Designing a minibinder against an NAD-dependent epimerase/dehydratase family protein

The target is an NAD-dependent epimerase/dehydratase family protein from Salicibibacter halophilus.

Target sequence: MNGLKEMTGSSLTQMRVLVIGAGGAARAVSTVLARHGVEQLAITNRTTARAAELKENLARYINVDVLDKPSARRLLSSFDLVINTTSLGMNEADALPMDIEDMKRDVYLSDLIYNPLQTRWLEIGQPKAKAIQNGLSMFIEQAALAYEIWTEKRADRVFMSRMIREEMEQNETKQ

Starting binder: DEALERVIASLKRELRAVARRVKGADPLESMAEIVRLLMRLFRESIRAAAEIGRPDEGLDPFPDSLYAVLDESRAENQ

Structure prediction before any mutation:
Amino acid sequence: MNGLKEMTGSSLTQMRVLVIGAGGAARAVSTVLARHGVEQLAITNRTTARAAELKENLARYINVDVLDKPSARRLLSSFDLVINTTSLGMNEADALPMDIEDMKRDVYLSDLIYNPLQTRWLEIGQPKAKAIQNGLSMFIEQAALAYEIWTEKRADRVFMSRMIREEMEQNETKQ
Amino acid sequence: DEALERVIASLKRELRAVARRVKGADPLESMAEIVRLLMRLFRESIRAAAEIGRPDEGLDPFPDSLYAVLDESRAENQ
Repeated sequence: MNGLKEMTGSSLTQMRVLVIGAGGAARAVSTVLARHGVEQLAITNRTTARAAELKENLARYINVDVLDKPSARRLLSSFDLVINTTSLGMNEADALPMDIEDMKRDVYLSDLIYNPLQTRWLEIGQPKAKAIQNGLSMFIEQAALAYEIWTEKRADRVFMSRMIREEMEQNETKQ
Repeated sequence: DEALERVIASLKRELRAVARRVKGADPLESMAEIVRLLMRLFRESIRAAAEIGRPDEGLDPFPDSLYAVLDESRAENQ
């Protein structure tokens, strides 16, 4: 939540949001968006069964539009925020999670992948997007939450962020 | 999906083990251990989900497993 608010600089309540994927990351993000009360929440996934289950779980907060990929592409220009929650983009050879050529100008793009910090999807979208965001902020918040619940002490998010970045650099130097 | 259930069980088991280890430990060591563990489990869950399913469907079980263990921990703190 905090990362999305920082990126948009405004309330999410006026945004039409498309979530790509229907797994655990999609559930976490969609639940937060639904409870916050966005203008529209749509979910697209290769198979509709998982998206439909998520729609049912969220129905008490918001009506979720479940879209197949052709429908999501046709409606792409109507969304203010598009979020990738799939693992597509973690490897250089991965396909894009969605072709975003038809997105509107000044869209916000969020990719929950944090390694790499800038996926090819974000790179392609950046010239047209108002802002892009990787998944590092959300990952830090998950780690901080775990620390605070397990130890009942306040987490140092700056320290945790530094640790994450150091681990990523160590993996790169081992190539 | 028996393979996916085994991945979920393994993730939860490791998360619970860290939860026990960090109680009463040095704050900086605990935060570093949590970061390293979560980065590894995230990567492993993505790899396992890709081998079982399709990466474009977002089959990653890590966030659900993490929040389930956190909910358990909250209940124990009460």

All structures and binding effects described here are predicted by computation, and none has been measured.

1. Q: In the binder's helix 2, Val35 rests against target Met160, Met163 and Ile164, while Arg36 grazes target Met163 and Glu167. In helix 3, Asn77 hydrogen-bonds to the target's Ile149 backbone and touches its Glu152. What do p.Val35Ala, p.Arg36Lys and p.Asn77Ala do together? A: The variant is predicted to bind far worse, so the starting design remains the current lead. No reliable bound structure emerges. Alanine may leave the hydrophobic patch around position 35 underfilled, but this round cannot separate the substitutions.

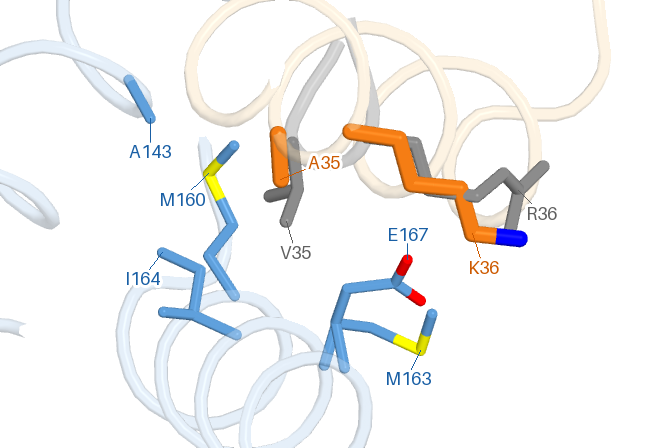
Binder p.Val35Ala and p.Arg36Lys near target Met160, Met163, Ile164 and Glu167, with old side chains gray, new ones orange and target residues blue. Throughout, dashed lines are the polar contacts of just the one model drawn; the description keeps to bonds found in a majority of the models.

2. Q: Binder Met31, in helix 2, lies against target Tyr147, Ala155, Asp156, Phe159 and Met160. How does p.Met31Leu fare? A: It is predicted to diminish binding and is dropped. Leucine keeps most of these neighbors but misses Ala155, and nearby binder Ser30 and Ile34 also lose contacts. The longer, unbranched methionine probably fits this pocket more closely.

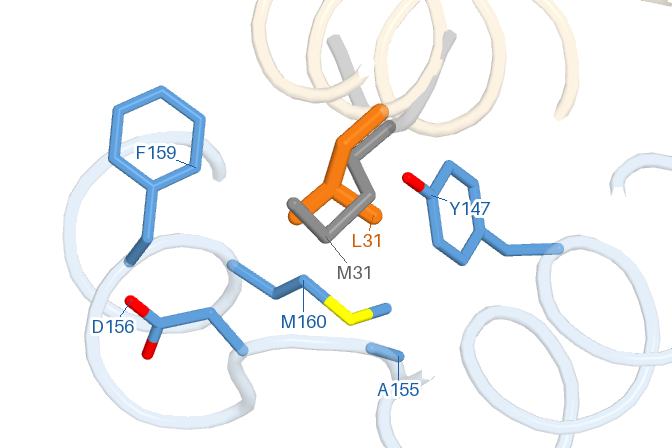
Binder p.Met31Leu among target Tyr147, Ala155, Asp156, Phe159 and Met160.

3. Q: Binder Leu15, in helix 1, only brushes target Trp150. What follows from p.Leu15Lys? A: Predicted binding is far worse, and leucine stays. The variant cannot be placed on the target with confidence. So light a contact hardly explains the loss, but a charge here may disturb the binder's own hydrophobic packing.

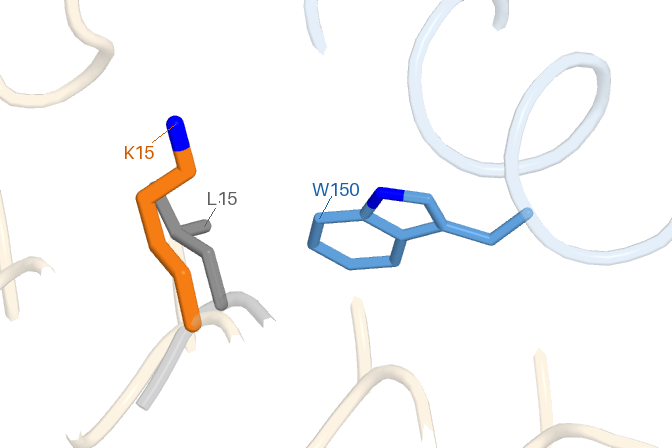
Binder p.Leu15Lys beside target Trp150.

4. Q: Binder Pro63, in helix 3, sits against target Gly24 and Ala25. What is the effect of p.Pro63Arg? A: The substitution is predicted to boost binding, and this variant becomes the current lead. Arginine still touches Ala25. Elsewhere, binder Asp56 and Gly58 gain backbone hydrogen bonds to target Ser87, binder Arg36 forms a salt bridge with target Glu167, and binder Arg54 no longer sits beside the like-charged target Arg46. Replacing the rigid proline may let the helix and the preceding loop settle more favorably.

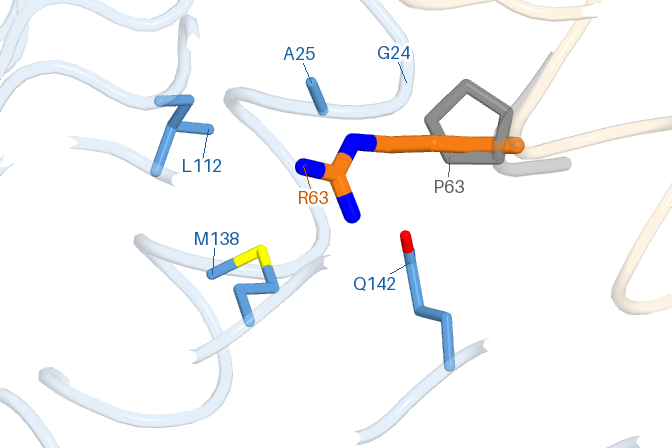
Binder p.Pro63Arg with target Gly24, Ala25, Leu112, Met138 and Gln142.

5. Q: Asp56, in that binder loop, makes a salt bridge with target Arg46, bonds to the target's Ser87 backbone and touches its Leu88. What does p.Asp56Glu do? A: Predicted binding is about the same, so the current lead keeps aspartate. Glutamate preserves these interactions and adds backbone hydrogen bonding to Ser87. Either length of acid seems able to reach Arg46.

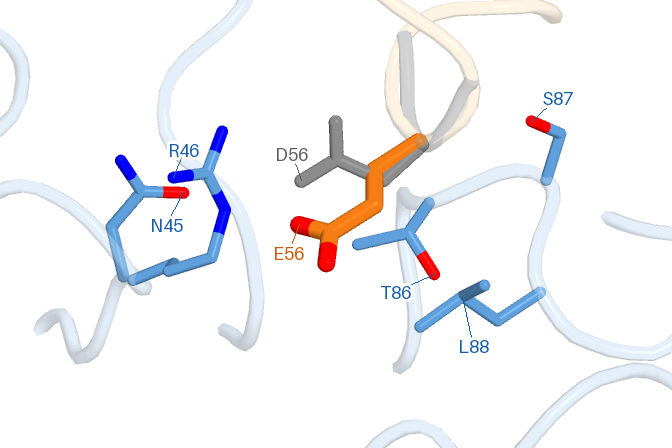
Binder p.Asp56Glu near target Arg46, Ser87 and Leu88.

6. Q: The backbone of binder Pro55, next door in the loop, hydrogen-bonds to target Ser87. What happens with p.Pro55Tyr? A: The variant is predicted to bind about as well and is not adopted. Tyrosine gains backbone bonding to Ser87 and contact with target Leu88, while binder Asp56 and Gly58 give up similar interactions. The gains and losses probably cancel.

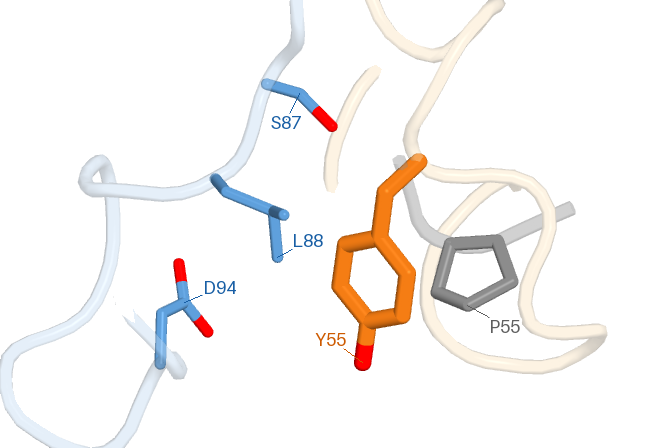
Binder p.Pro55Tyr with target Ser87, Leu88 and Asp94.

7. Q: Binder Asn77, in helix 3, bonds to the target's Ile149 backbone and leans on its Glu152. What does p.Asn77Ala do alone? A: It leaves predicted binding essentially unchanged, and asparagine is retained. Alanine loses the hydrogen bond and scarcely reaches Glu152, suggesting that these contacts near the binder's end contribute little.

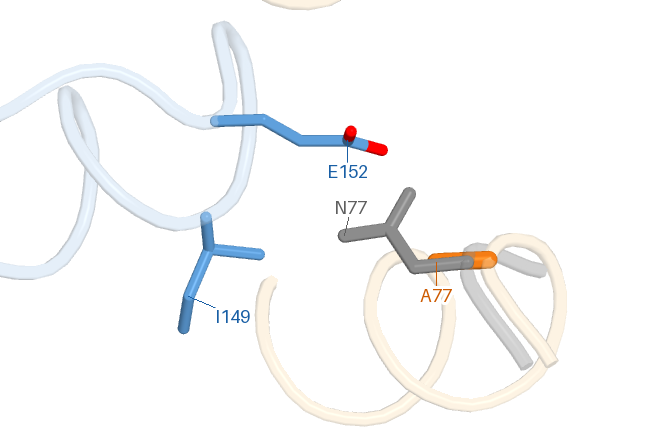
Binder p.Asn77Ala beside target Ile149 and Glu152.

8. Q: In the current lead, Arg36 of helix 2 forms a salt bridge with target Glu167. How does p.Arg36Lys fare by itself? A: Binding is predicted to hold steady, and arginine stays. Lysine only grazes Glu167, so this bridge appears dispensable. Together with round 7, this points to p.Val35Ala as the likely cause of the loss in round 1, although it is not tested alone and the lead has since changed.

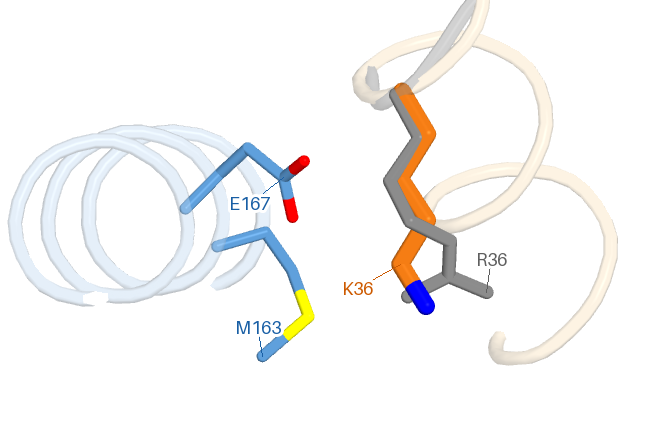
Binder p.Arg36Lys near target Met163 and Glu167.

9. Q: Glu57, in the binder's loop, makes a salt bridge with target Arg50. What comes of p.Glu57His? A: This design is predicted to bind worse and is set aside. Histidine touches Arg50 without forming the bridge, and binder Asp56 and Asp60 lose hydrogen bonds to the target's backbone. A mostly neutral ring is probably a poor replacement for an acid facing arginine.

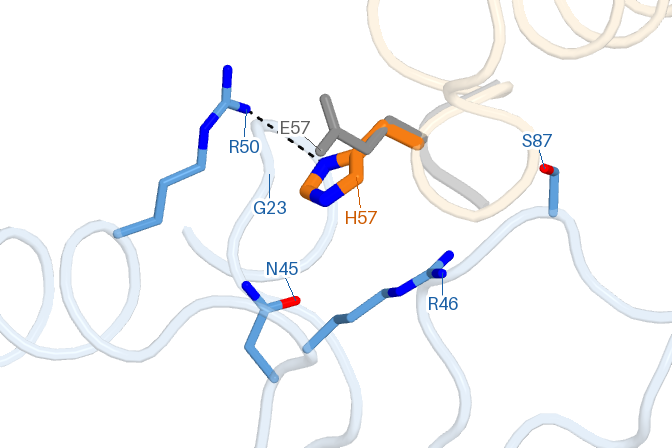
Binder p.Glu57His with target Arg46, Arg50 and Ser87.

10. Q: Binder Glu57 pairs with target Arg50. In helix 3, binder Asp60 touches target Gly23 and bonds to the backbone of target Gly24 and Ala25, while binder Tyr67 skims target Gln142 and Leu145. What do p.Glu57Gln, p.Asp60Leu and p.Tyr67Thr do jointly? A: They are predicted to diminish binding greatly, and none is kept. Glutamine meets Arg50 without a salt bridge, leucine retains only the Gly23 contact, and threonine has no consistent partner. Losing both acids' polar interactions is a plausible cause, though each substitution's share is unknown.

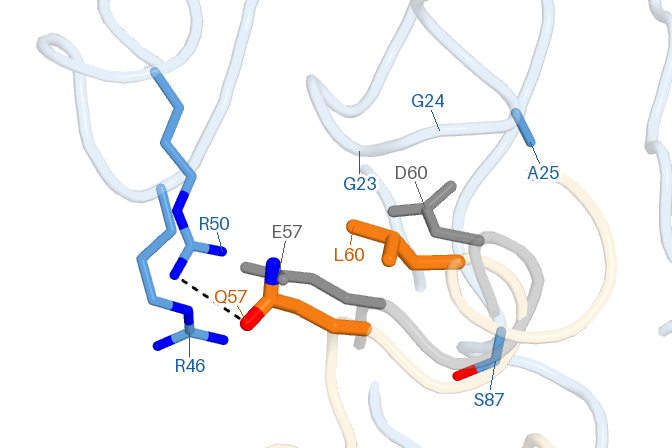
Binder p.Asp60Leu and p.Glu57Gln near target Gly23, Gly24, Ala25 and Arg50.

11. Q: Binder Arg74, in helix 3, rests on target Ile149. What does p.Arg74Met change? A: Predicted binding stays much the same, as does the current lead, which keeps arginine. Methionine also lies against Ile149, so this contact seems not to need a positive charge.

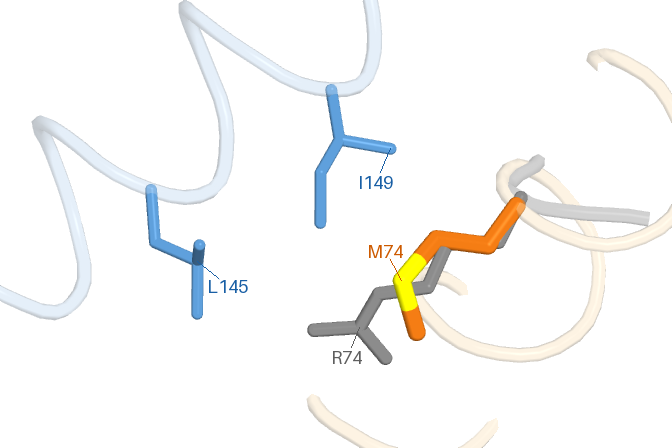
Binder p.Arg74Met beside target Leu145 and Ile149.

12. Q: In helix 2, binder Met39 contacts target Tyr114, Phe139, Ile164 and Glu167, and binder Ile46 contacts target Ser87 and Met90. Binder Arg74 still meets target Ile149. How do p.Met39Arg, p.Ile46Glu and p.Arg74Glu fare together? A: The combination is predicted to bind better and becomes the current lead. Arg39 stays against Phe139 and Ile164 while adding a hydrogen bond to Tyr114 and a salt bridge with Glu167. Glu46 keeps the Met90 contact and bonds to target Asn91, and Glu74 still touches Ile149. Binder Arg43 also gains hydrogen bonds to Asn91 and the Met90 backbone. Long side chains with polar tips probably suit this partly hydrophobic, partly polar surface, but no single substitution can take the credit.

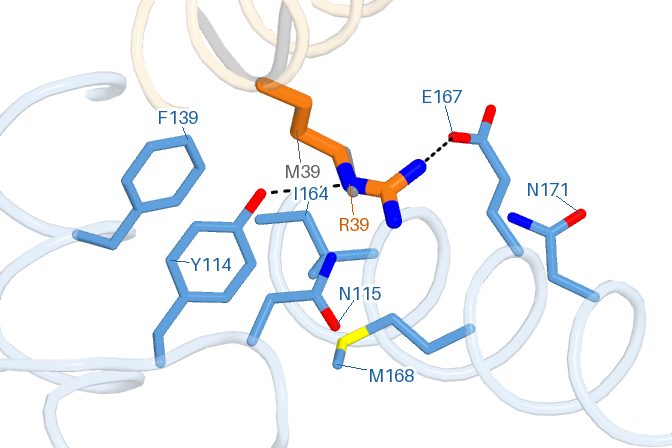
Binder p.Met39Arg among target Tyr114, Phe139, Ile164 and Glu167.

13. Q: Binder Leu38, in helix 2, sits against target Phe139 and Ala143. What results from p.Leu38Phe? A: The variant is predicted to bind far worse, so leucine remains. The ring additionally reaches target Ala146 and Trp150, but binder Ile34 and Leu15 lose their respective contacts with those residues, and binder Arg39 loses its bond to target Tyr114. The extra bulk probably displaces neighbors in an already filled space.

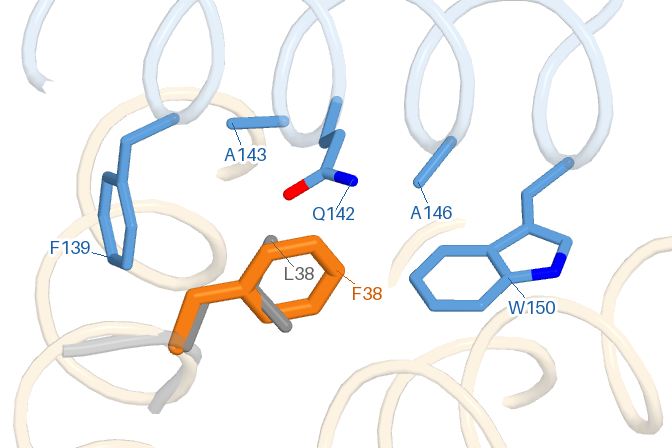
Binder p.Leu38Phe with target Phe139, Ala143, Ala146 and Trp150.

14. Q: Binder Leu28, early in helix 2, lies on target Phe159. What is the effect of p.Leu28Glu? A: It is predicted to diminish binding sharply and is discarded. Glutamate still touches Phe159, but binder Leu15, Ile34 and Arg43 lose contacts as others form. A carboxylate is likely a poor partner for this nonpolar ring, because shielding a charge from water is costly.

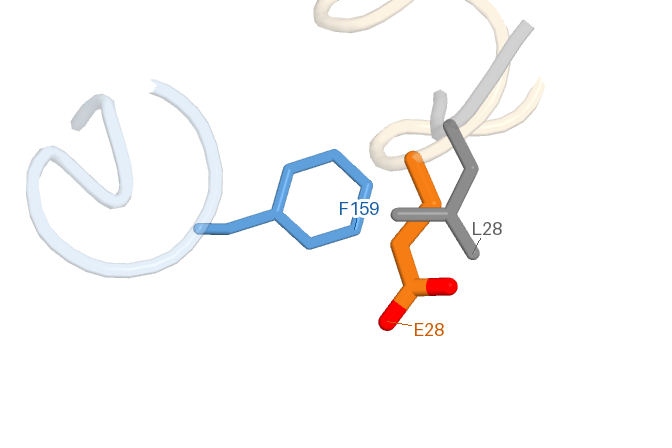
Binder p.Leu28Glu beside target Phe159.

15. Q: The binder's loop residues Asp56 and Glu57 form salt bridges with target Arg46 and Arg50, respectively, and Asp56 also engages target Ser87 and Leu88. Binder Leu66, in helix 3, touches target Gln142. What do p.Asp56His, p.Glu57Gly and p.Leu66Val do together? A: Predicted binding is far worse, and the current lead stands. No dependable bound arrangement is found. Removing both acids may release the loop, consistent with round 9, though the smaller valine could also contribute.

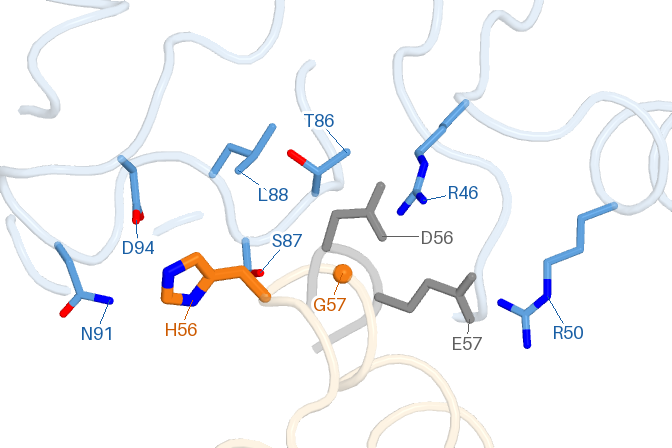
Binder p.Asp56His and p.Glu57Gly near target Arg46, Arg50, Ser87 and Leu88.

The best design is the one from round 12. It carries p.Met39Arg, p.Ile46Glu, p.Pro63Arg and p.Arg74Glu, has a confidently modelled interface and is predicted to bind better than the start.

Final binder: DEALERVIASLKRELRAVARRVKGADPLESMAEIVRLLRRLFRESERAAAEIGRPDEGLDPFRDSLYAVLDESEAENQ

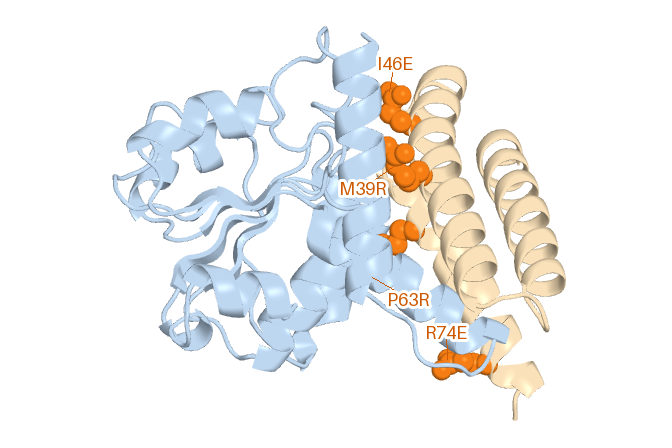
The final complex, with the target pale blue, the binder pale orange and side chains that differ from the start as orange spheres.

The predictions favor a closely fitted hydrophobic center, with binder Leu28, Met31, Leu38 and probably Val35 covering the target surface around Phe139, Tyr147, Phe159 and Met160, and binder Leu15 beside target Trp150. Around that center they favor polar partners: acids at binder positions 56 and 57 for target Arg46 and Arg50, and probably aspartate at 60 for the target's Gly24 and Ala25 backbone. Arginine is preferred to proline at binder position 63, and binder Arg39, Glu46 and Glu74 are favored as a set.

Binder positions 36, 55, 74 and 77 tolerate the single substitutions tried. The predictions argue against lysine at 15, glutamate at 28, leucine at 31, aromatic bulk at 38, loss of the acid at 57 and, less certainly, a smaller side chain at 35.